The target is 7,8-dihydroneopterin aldolase from Bacillaceae.

Target sequence: MDKIHVKGMKFYGYHGLYPEENKLGQRYIVHLTIETDLSKAGKTDHMDNSIDYGRIYEVTKEIVEGRARKLVEALAEDIASQLFHAFPTINGINVEIEKPEAPIPGQFDAVGVEIYRENPL

Starting minibinder: GEEEERREELREKKEFARKLSRDIIDVMRELRKNKDPRQREWVLAYIKKMLDYLAELLEEIEALQ

Co-folded model of the target and the binder:
Amino acid sequence: MDKIHVKGMKFYGYHGLYPEENKLGQRYIVHLTIETDLSKAGKTDHMDNSIDYGRIYEVTKEIVEGRARKLVEALAEDIASQLFHAFPTINGINVEIEKPEAPIPGQFDAVGVEIYRENPL
Amino acid sequence: GEEEERREELREKKEFARKLSRDIIDVMRELRKNKDPRQREWVLAYIKKMLDYLAELLEEIEALQ
């Protein structure tokens, strides 16, 4: 399956179970791999037959920078769900979310989750 | 133009840095009331990471001036 990649989208959000996370916020890094057929766009050289990276970014931004979720898993589910709604031709979506500043003692680059969802239709 | 966009970016970053600074101080004040050693350790680690981010923001502000 052909893929569109949108890697390293950087946002600031107030998600989390800790009250300190809800107050102080932190950075979120989102990586998307979107499964969709790109052959028509490639053969026709017309943007109308592809998916606009800018629109993907704006949908993702609205969710990550919107209302606070308790779990990053819920954030990832909402991103996938809203992208399927906005772009019905997507067959599948991989969502990875990183939290570099997560409130966990230790030295790491980030913690996070990665999910894959197929279009429910 | 370019100068107006730079001044706007600078203004926005300064406002954000001030808010982040106040929020860090508020979290530190509430931490003094927390007697759970494990929770104190986790919150202190979080504060340190966010102070590092604040330092990064301050460097960016300096570069825009």

All structures and effects on binding were predicted by a model, and nothing was measured.

## I24D and K49N

The I24D/K49N variant was compared with its parent, the starting design, and its predicted binding was judged far worse. Binder Asp24 still met target Leu24, but put a charge against a hydrophobic side chain. Binder Asn49 kept target Glu101 while losing the lysine's contact with Phe108 and its hydrogen bond to the Ile104 backbone. Either change could have been costly.

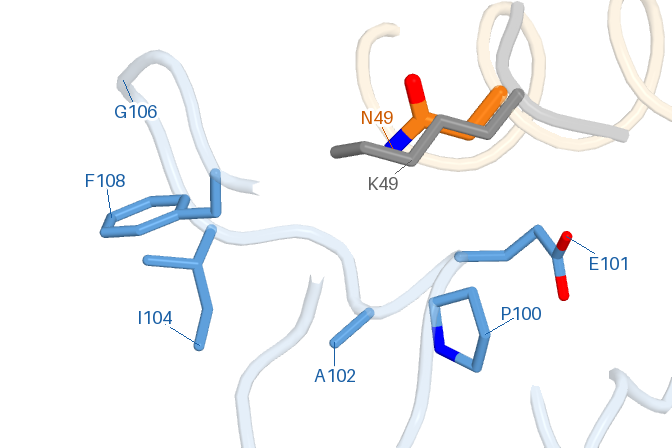
K49N near target Glu101, Ile104 and Phe108, with the old side chain gray, the new one orange and target residues blue. Dashes in these pictures mark polar contacts in a single prediction; some don't hold up in repeat predictions, and the text doesn't count them.

## F16A and M50Q

In the model, the F16A/M50Q variant performed worse than the parent. Binder Ala16 no longer reached target Tyr12. Binder Gln50 hydrogen-bonded to target Tyr12 and the Gly25 backbone, but lacked methionine's contacts with Gln26 and Glu101. The binder's first helix also released target Leu24, so the new bonds apparently did not repay the lost packing.

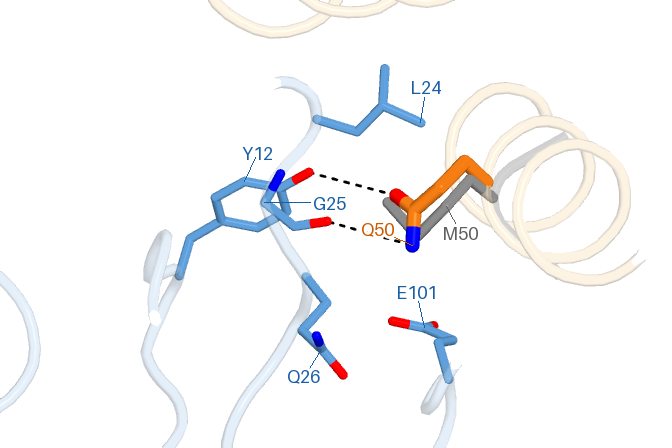
M50Q with target Tyr12, Leu24, Gly25, Gln26 and Glu101.

## D23Q and Y53Q

Between D23Q/Y53Q and the parent, predicted binding strongly favored the parent. Binder Asp23 had formed a salt bridge with target Lys23, and binder Tyr53 had rested against target Tyr12 and Arg27. The variant could not be placed reliably, so the glutamines' contacts were unknown.

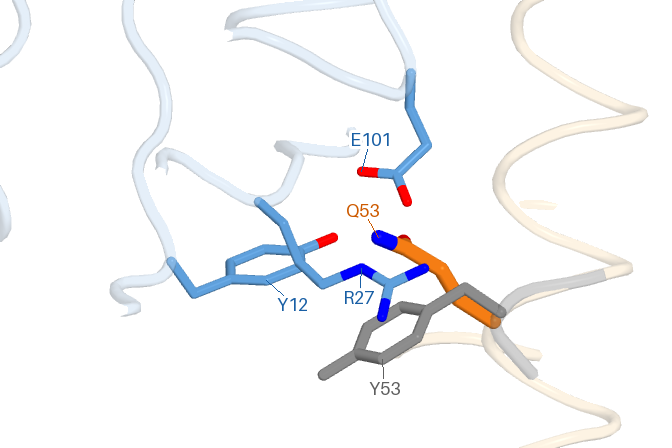
Y53Q near target Tyr12, Arg27 and Glu101, with the variant laid onto the parent's pose.

## I24Y and K49E

The I24Y/K49E variant was a large regression from the parent in predicted binding. Binder Tyr24 stayed against target Leu24, but binder Leu20 and Asp23 lost it. Binder Glu49 gave up target Phe108 and the Ile104 backbone bond, and placed a negative charge beside target Glu101, probably a repulsive pairing.

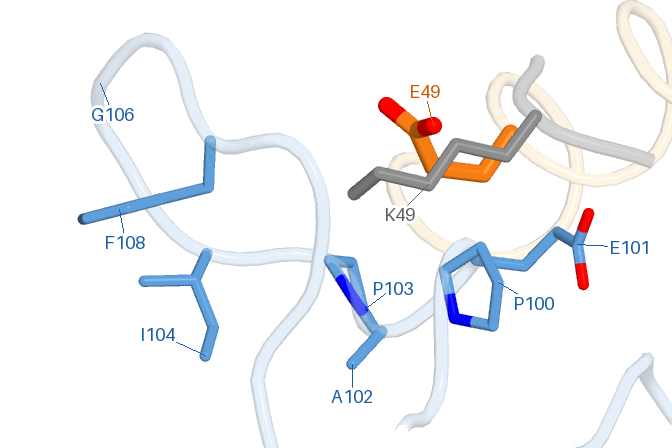
K49E with target Glu101, Ile104 and Phe108.

## F16K and K19H

Judged against the parent, the F16K/K19H variant's modelled hold on the target was looser. Binder Lys16 still lay against target Tyr12, while binder His19 lost the lysine's faint contact with target Tyr14. Binder Leu20, Asp23 and Met50 all came away from target Leu24, which may have mattered more.

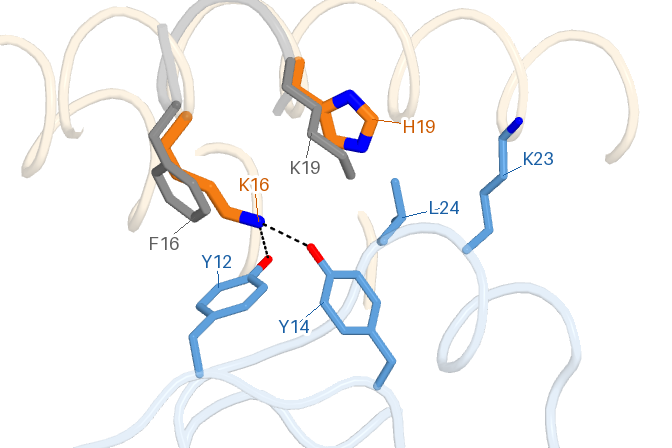
F16K and K19H with target Tyr12, Tyr14, Lys23 and Leu24.

## F16L and D23N

The F16L/D23N variant was assessed against the parent, and its predicted binding was judged better. Binder Leu16 preserved the hydrophobic contact with target Tyr12. Binder Asn23 traded the salt bridge with target Lys23 for a hydrogen bond to that residue's backbone. Binder Lys19 settled against target Tyr14, although some packing around target Leu24 was lost. Neither mutation could be credited alone, and both were carried forward.

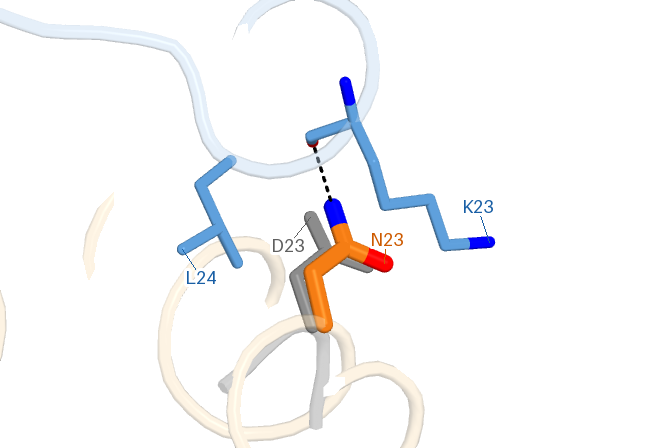
D23N with target Lys23 and Leu24.

## L16R and E56Q

The L16R/E56Q variant was predicted to perform far worse than the new parent. Binder Arg16 remained against target Tyr12, but binder Gln56 only grazed target Arg27, where glutamate had formed a salt bridge. Losing that charge pair was a plausible cause, as was putting a charge in leucine's place.

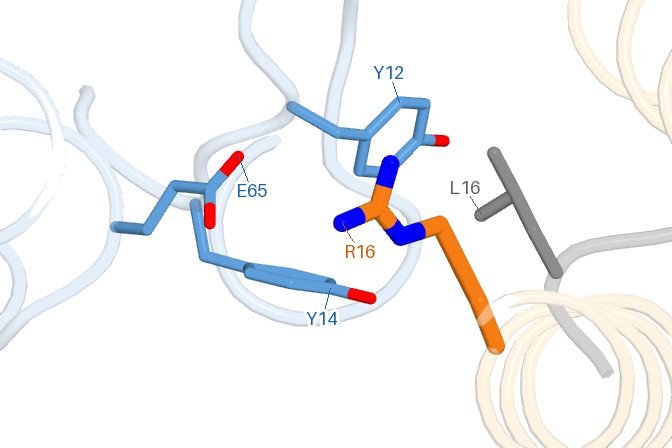
L16R with target Tyr12, Tyr14 and Glu65.

## Y46R and K49M

With Y46R/K49M, the parent had a large advantage in computed binding. Binder Tyr46 had lain among target Glu20, Glu21, Leu24 and Pro103. Of these, arginine kept only Leu24, though it bonded to the target backbone at Gly25 and Glu101. Binder Met49, lacking an amino group, lost the backbone bonds to target Ala102 and Ile104. Both the ring and the amine probably mattered.

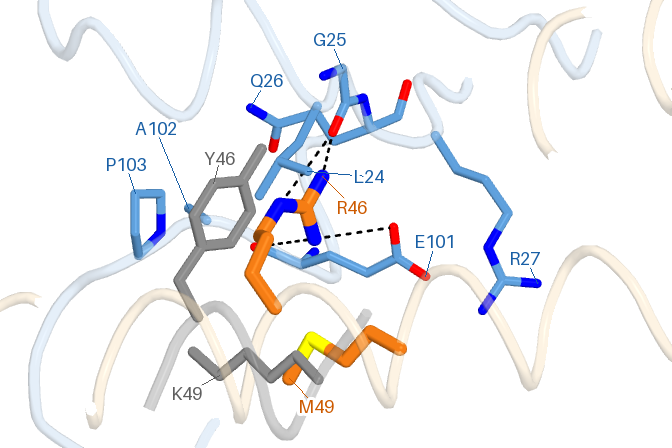
Y46R and K49M with target Leu24, Gly25, Glu101, Ala102 and Pro103.

## L16W, E41V and M50A

The L16W/E41V/M50A variant marked a steep drop from the parent in predicted binding. Binder Trp16 kept target Tyr12 and added a hydrogen bond to Tyr14, while binder Val41 lost a marginal contact with target Pro105. Binder Ala50 touched target Leu24 but abandoned Tyr12, Gln26 and Glu101, probably leaving a gap where methionine had been.

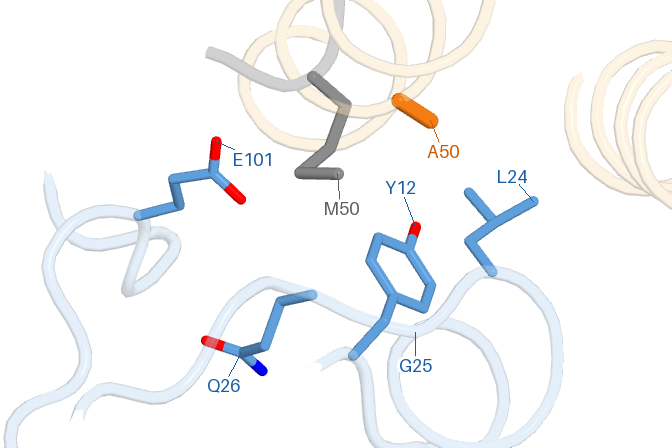
M50A with target Tyr12, Leu24, Gln26 and Glu101.

## E41R and W42R

The E41R/W42R variant's predicted grip on the target was firmer than the parent's. Binder Arg41 lay against target Pro105, which glutamate had only brushed. Binder Arg42 lost Pro105 but kept tryptophan's contacts with target Tyr18 and Pro103, and formed a salt bridge with Glu20. Arginine offers both a long chain for packing and a positive tip, which likely suited this acidic, proline-rich region. Both mutations were kept.

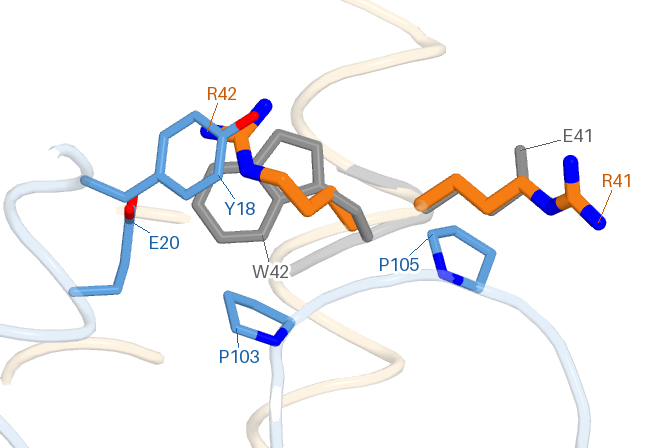
W42R and E41R with target Tyr18, Glu20, Pro103 and Pro105.

## L16F, V27T and E56F

The L16F/V27T/E56F variant was set against the updated parent, and its computed binding was far worse. Binder Phe16 still met target Tyr12, and binder Thr27 kept target Leu24 but lost Lys23. Binder Phe56 made no lasting contact, so the salt bridge to target Arg27 disappeared. As with E56Q, that loss was a likely contributor.

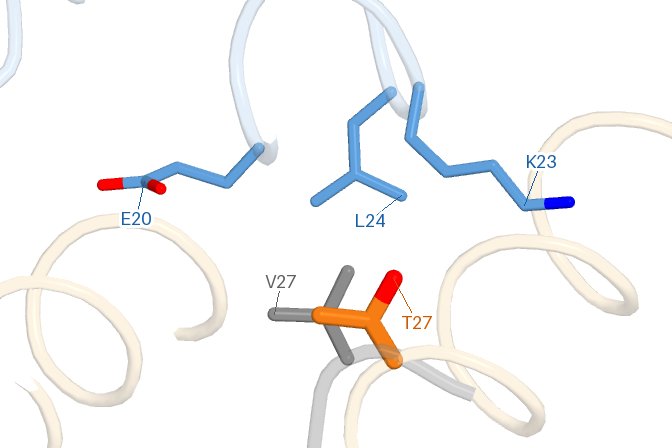
V27T with target Glu20, Lys23 and Leu24.

## K49R and M50Q

The model had K49R/M50Q performing far worse than the parent. Binder Arg49 retained lysine's contacts and added target Phe108 and a bond to the Gly106 backbone. Binder Gln50 again exchanged methionine's packing for hydrogen bonds to target Tyr12 and Gly25. The earlier M50Q variant had also fallen behind, which cast suspicion on glutamine without clearing arginine.

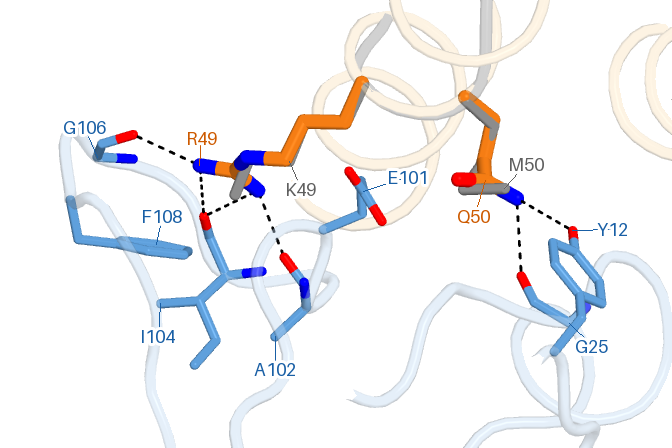
K49R and M50Q with target Tyr12, Gly25, Glu101, Ile104, Gly106 and Phe108.

## L20F and V27I

Between L20F/V27I and the parent, the predicted advantage lay heavily with the parent. Binder Phe20 made fuller contact with target Leu24 than leucine had. Binder Ile27 kept Leu24 and swapped target Lys23 for Glu20, which binder Val43 lost. Crowding by the larger side chains was possible, but the contacts did not explain so large a drop.

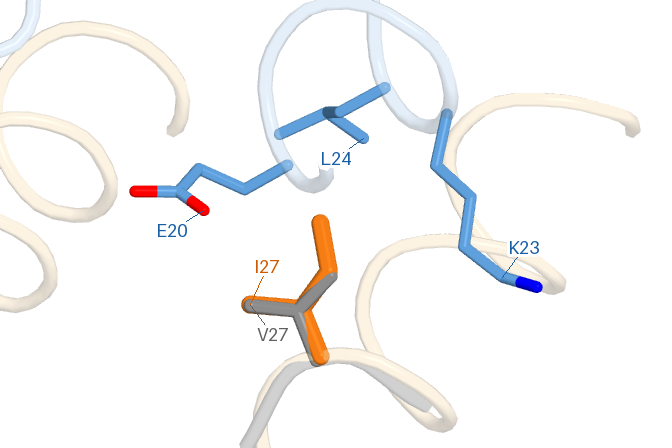
V27I with target Glu20, Lys23 and Leu24.

## L16K and V27Y

The L16K/V27Y variant was a major step back from the parent in modelled binding. Binder Lys16 lost target Tyr12, and binder Tyr27 lost target Lys23 and Leu24. The whole binder shifted, breaking the salt bridge from its Asp26 to target Lys23. Tyrosine may have been too bulky for valine's place.

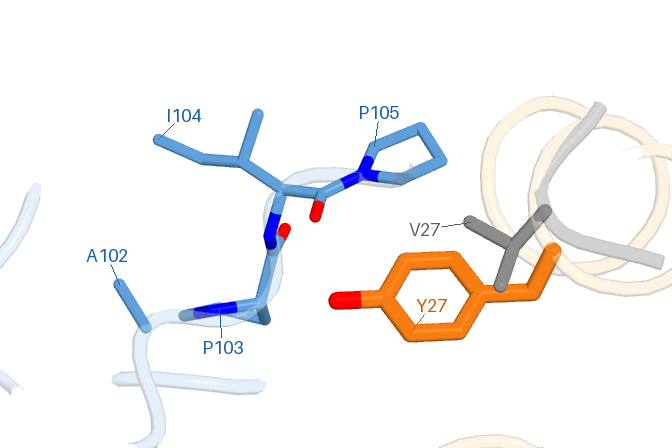
V27Y with target Ala102, Pro103, Ile104 and Pro105, the parent binder laid onto the variant's pose.

## L16W and K19L

Compared with the parent, the L16W/K19L variant was expected to hold the target more loosely. Binder Trp16 spread across target Lys10, Phe11 and Tyr12, while binder Leu19 only skimmed target Tyr14. Binder Asp26 lost its salt bridge, and binder Arg41 left target Pro105. The larger ring's local gains may have come at the expense of the fit elsewhere.

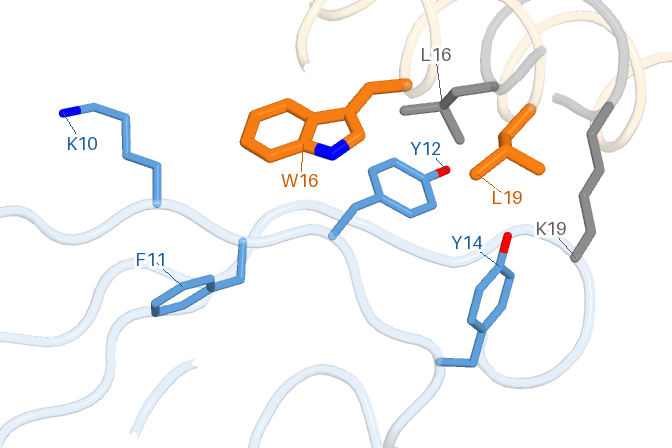
L16W and K19L with target Lys10, Phe11, Tyr12 and Tyr14.

## I24P and V27A

The I24P/V27A variant was weighed against the parent, and its predicted binding was judged far worse. Binder Pro24 lost target Leu24, and binder Ala27 hardly reached it and lost target Lys23. Binder Asn23 also released the target backbone. Besides removing hydrophobic bulk, the pair probably distorted the first helix, since proline lacks a backbone NH.

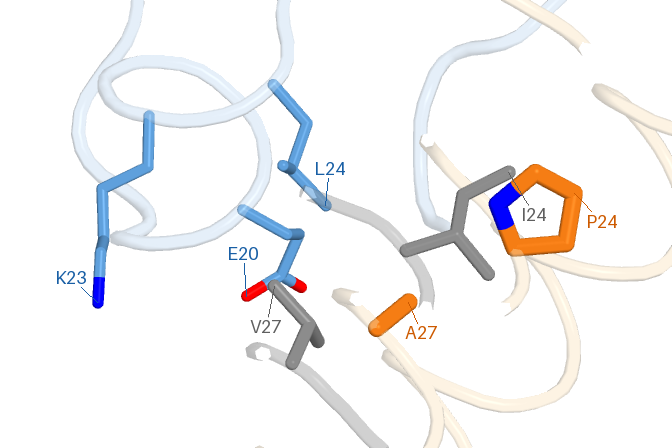
V27A and I24P with target Glu20, Lys23 and Leu24.

## R18E, Y46F and L51Q

The R18E/Y46F/L51Q variant was predicted to perform better than the parent. Binder positions 18 and 51 had no steady target contact before or after. Binder Phe46 lost tyrosine's hydrogen bond to the target Gly25 backbone but kept its packing against Glu20, Glu21, Leu24, Gln26, Glu101 and Pro103. Binder Met50 regained target Leu24. The hydroxyl thus appeared dispensable, though the contacts did not reveal which mutation helped. All three were kept.

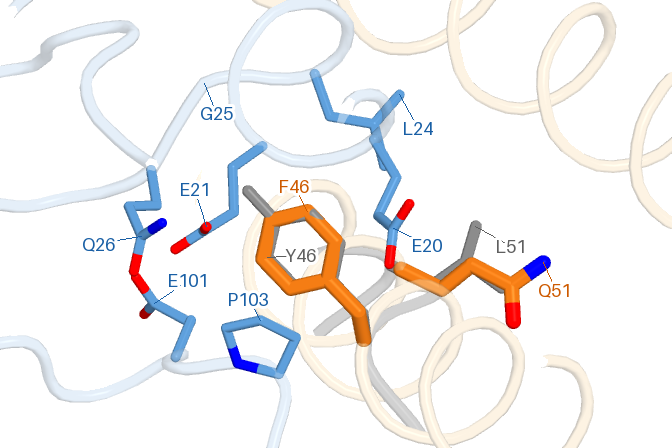
Y46F and L51Q with target Glu20, Glu21, Leu24, Gly25, Gln26, Glu101 and Pro103.

## What the predictions favored

The best design carried F16L, R18E, D23N, E41R, W42R, Y46F and L51Q. It had a confidently modelled interface and was predicted to bind far better than the start.

Final sequence: GEEEERREELREKKELAEKLSRNIIDVMRELRKNKDPRQRRRVLAFIKKMQDYLAELLEEIEALQ

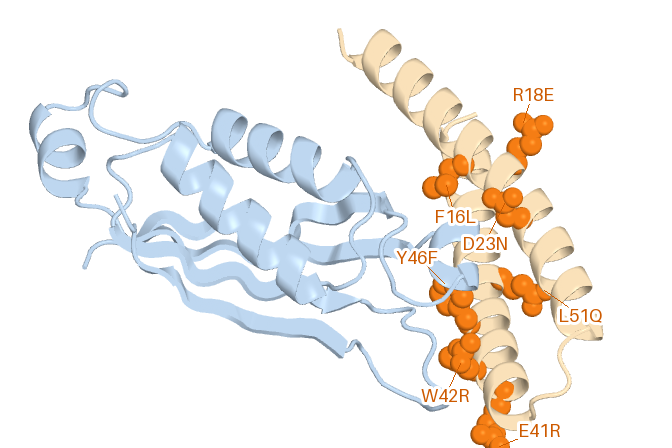
The final complex, with the target pale blue, the binder pale orange and side chains that differ from the start as orange spheres.

Mutations always came in groups, so preferences at single positions remained inferences. The predictions favored a hydrophobic center, with an aromatic ring at binder position 46 and methionine at 50. These joined binder Leu20, Ile24 and Val27 around target Leu24, while binder Leu16 and Tyr53 covered target Tyr12.

Around that center, they favored complementary charges: binder Asp26 with target Lys23, binder Arg42 with target Glu20, and binder Glu56 with target Arg27. Binder Asn23 and Lys49 supplied hydrogen bonds to the target backbone, and the long chains of binder Lys19 and Arg41 lay against target Tyr14 and Pro105, respectively.

On the binder, the predictions argued against charge, extra bulk or proline at 24, a polar or tiny residue at 50, and losing the acid at 56. Every variant that replaced binder Val27 or Lys49 had far worse predicted binding, and extra hydrogen bonds did not rescue variants that gave up central packing.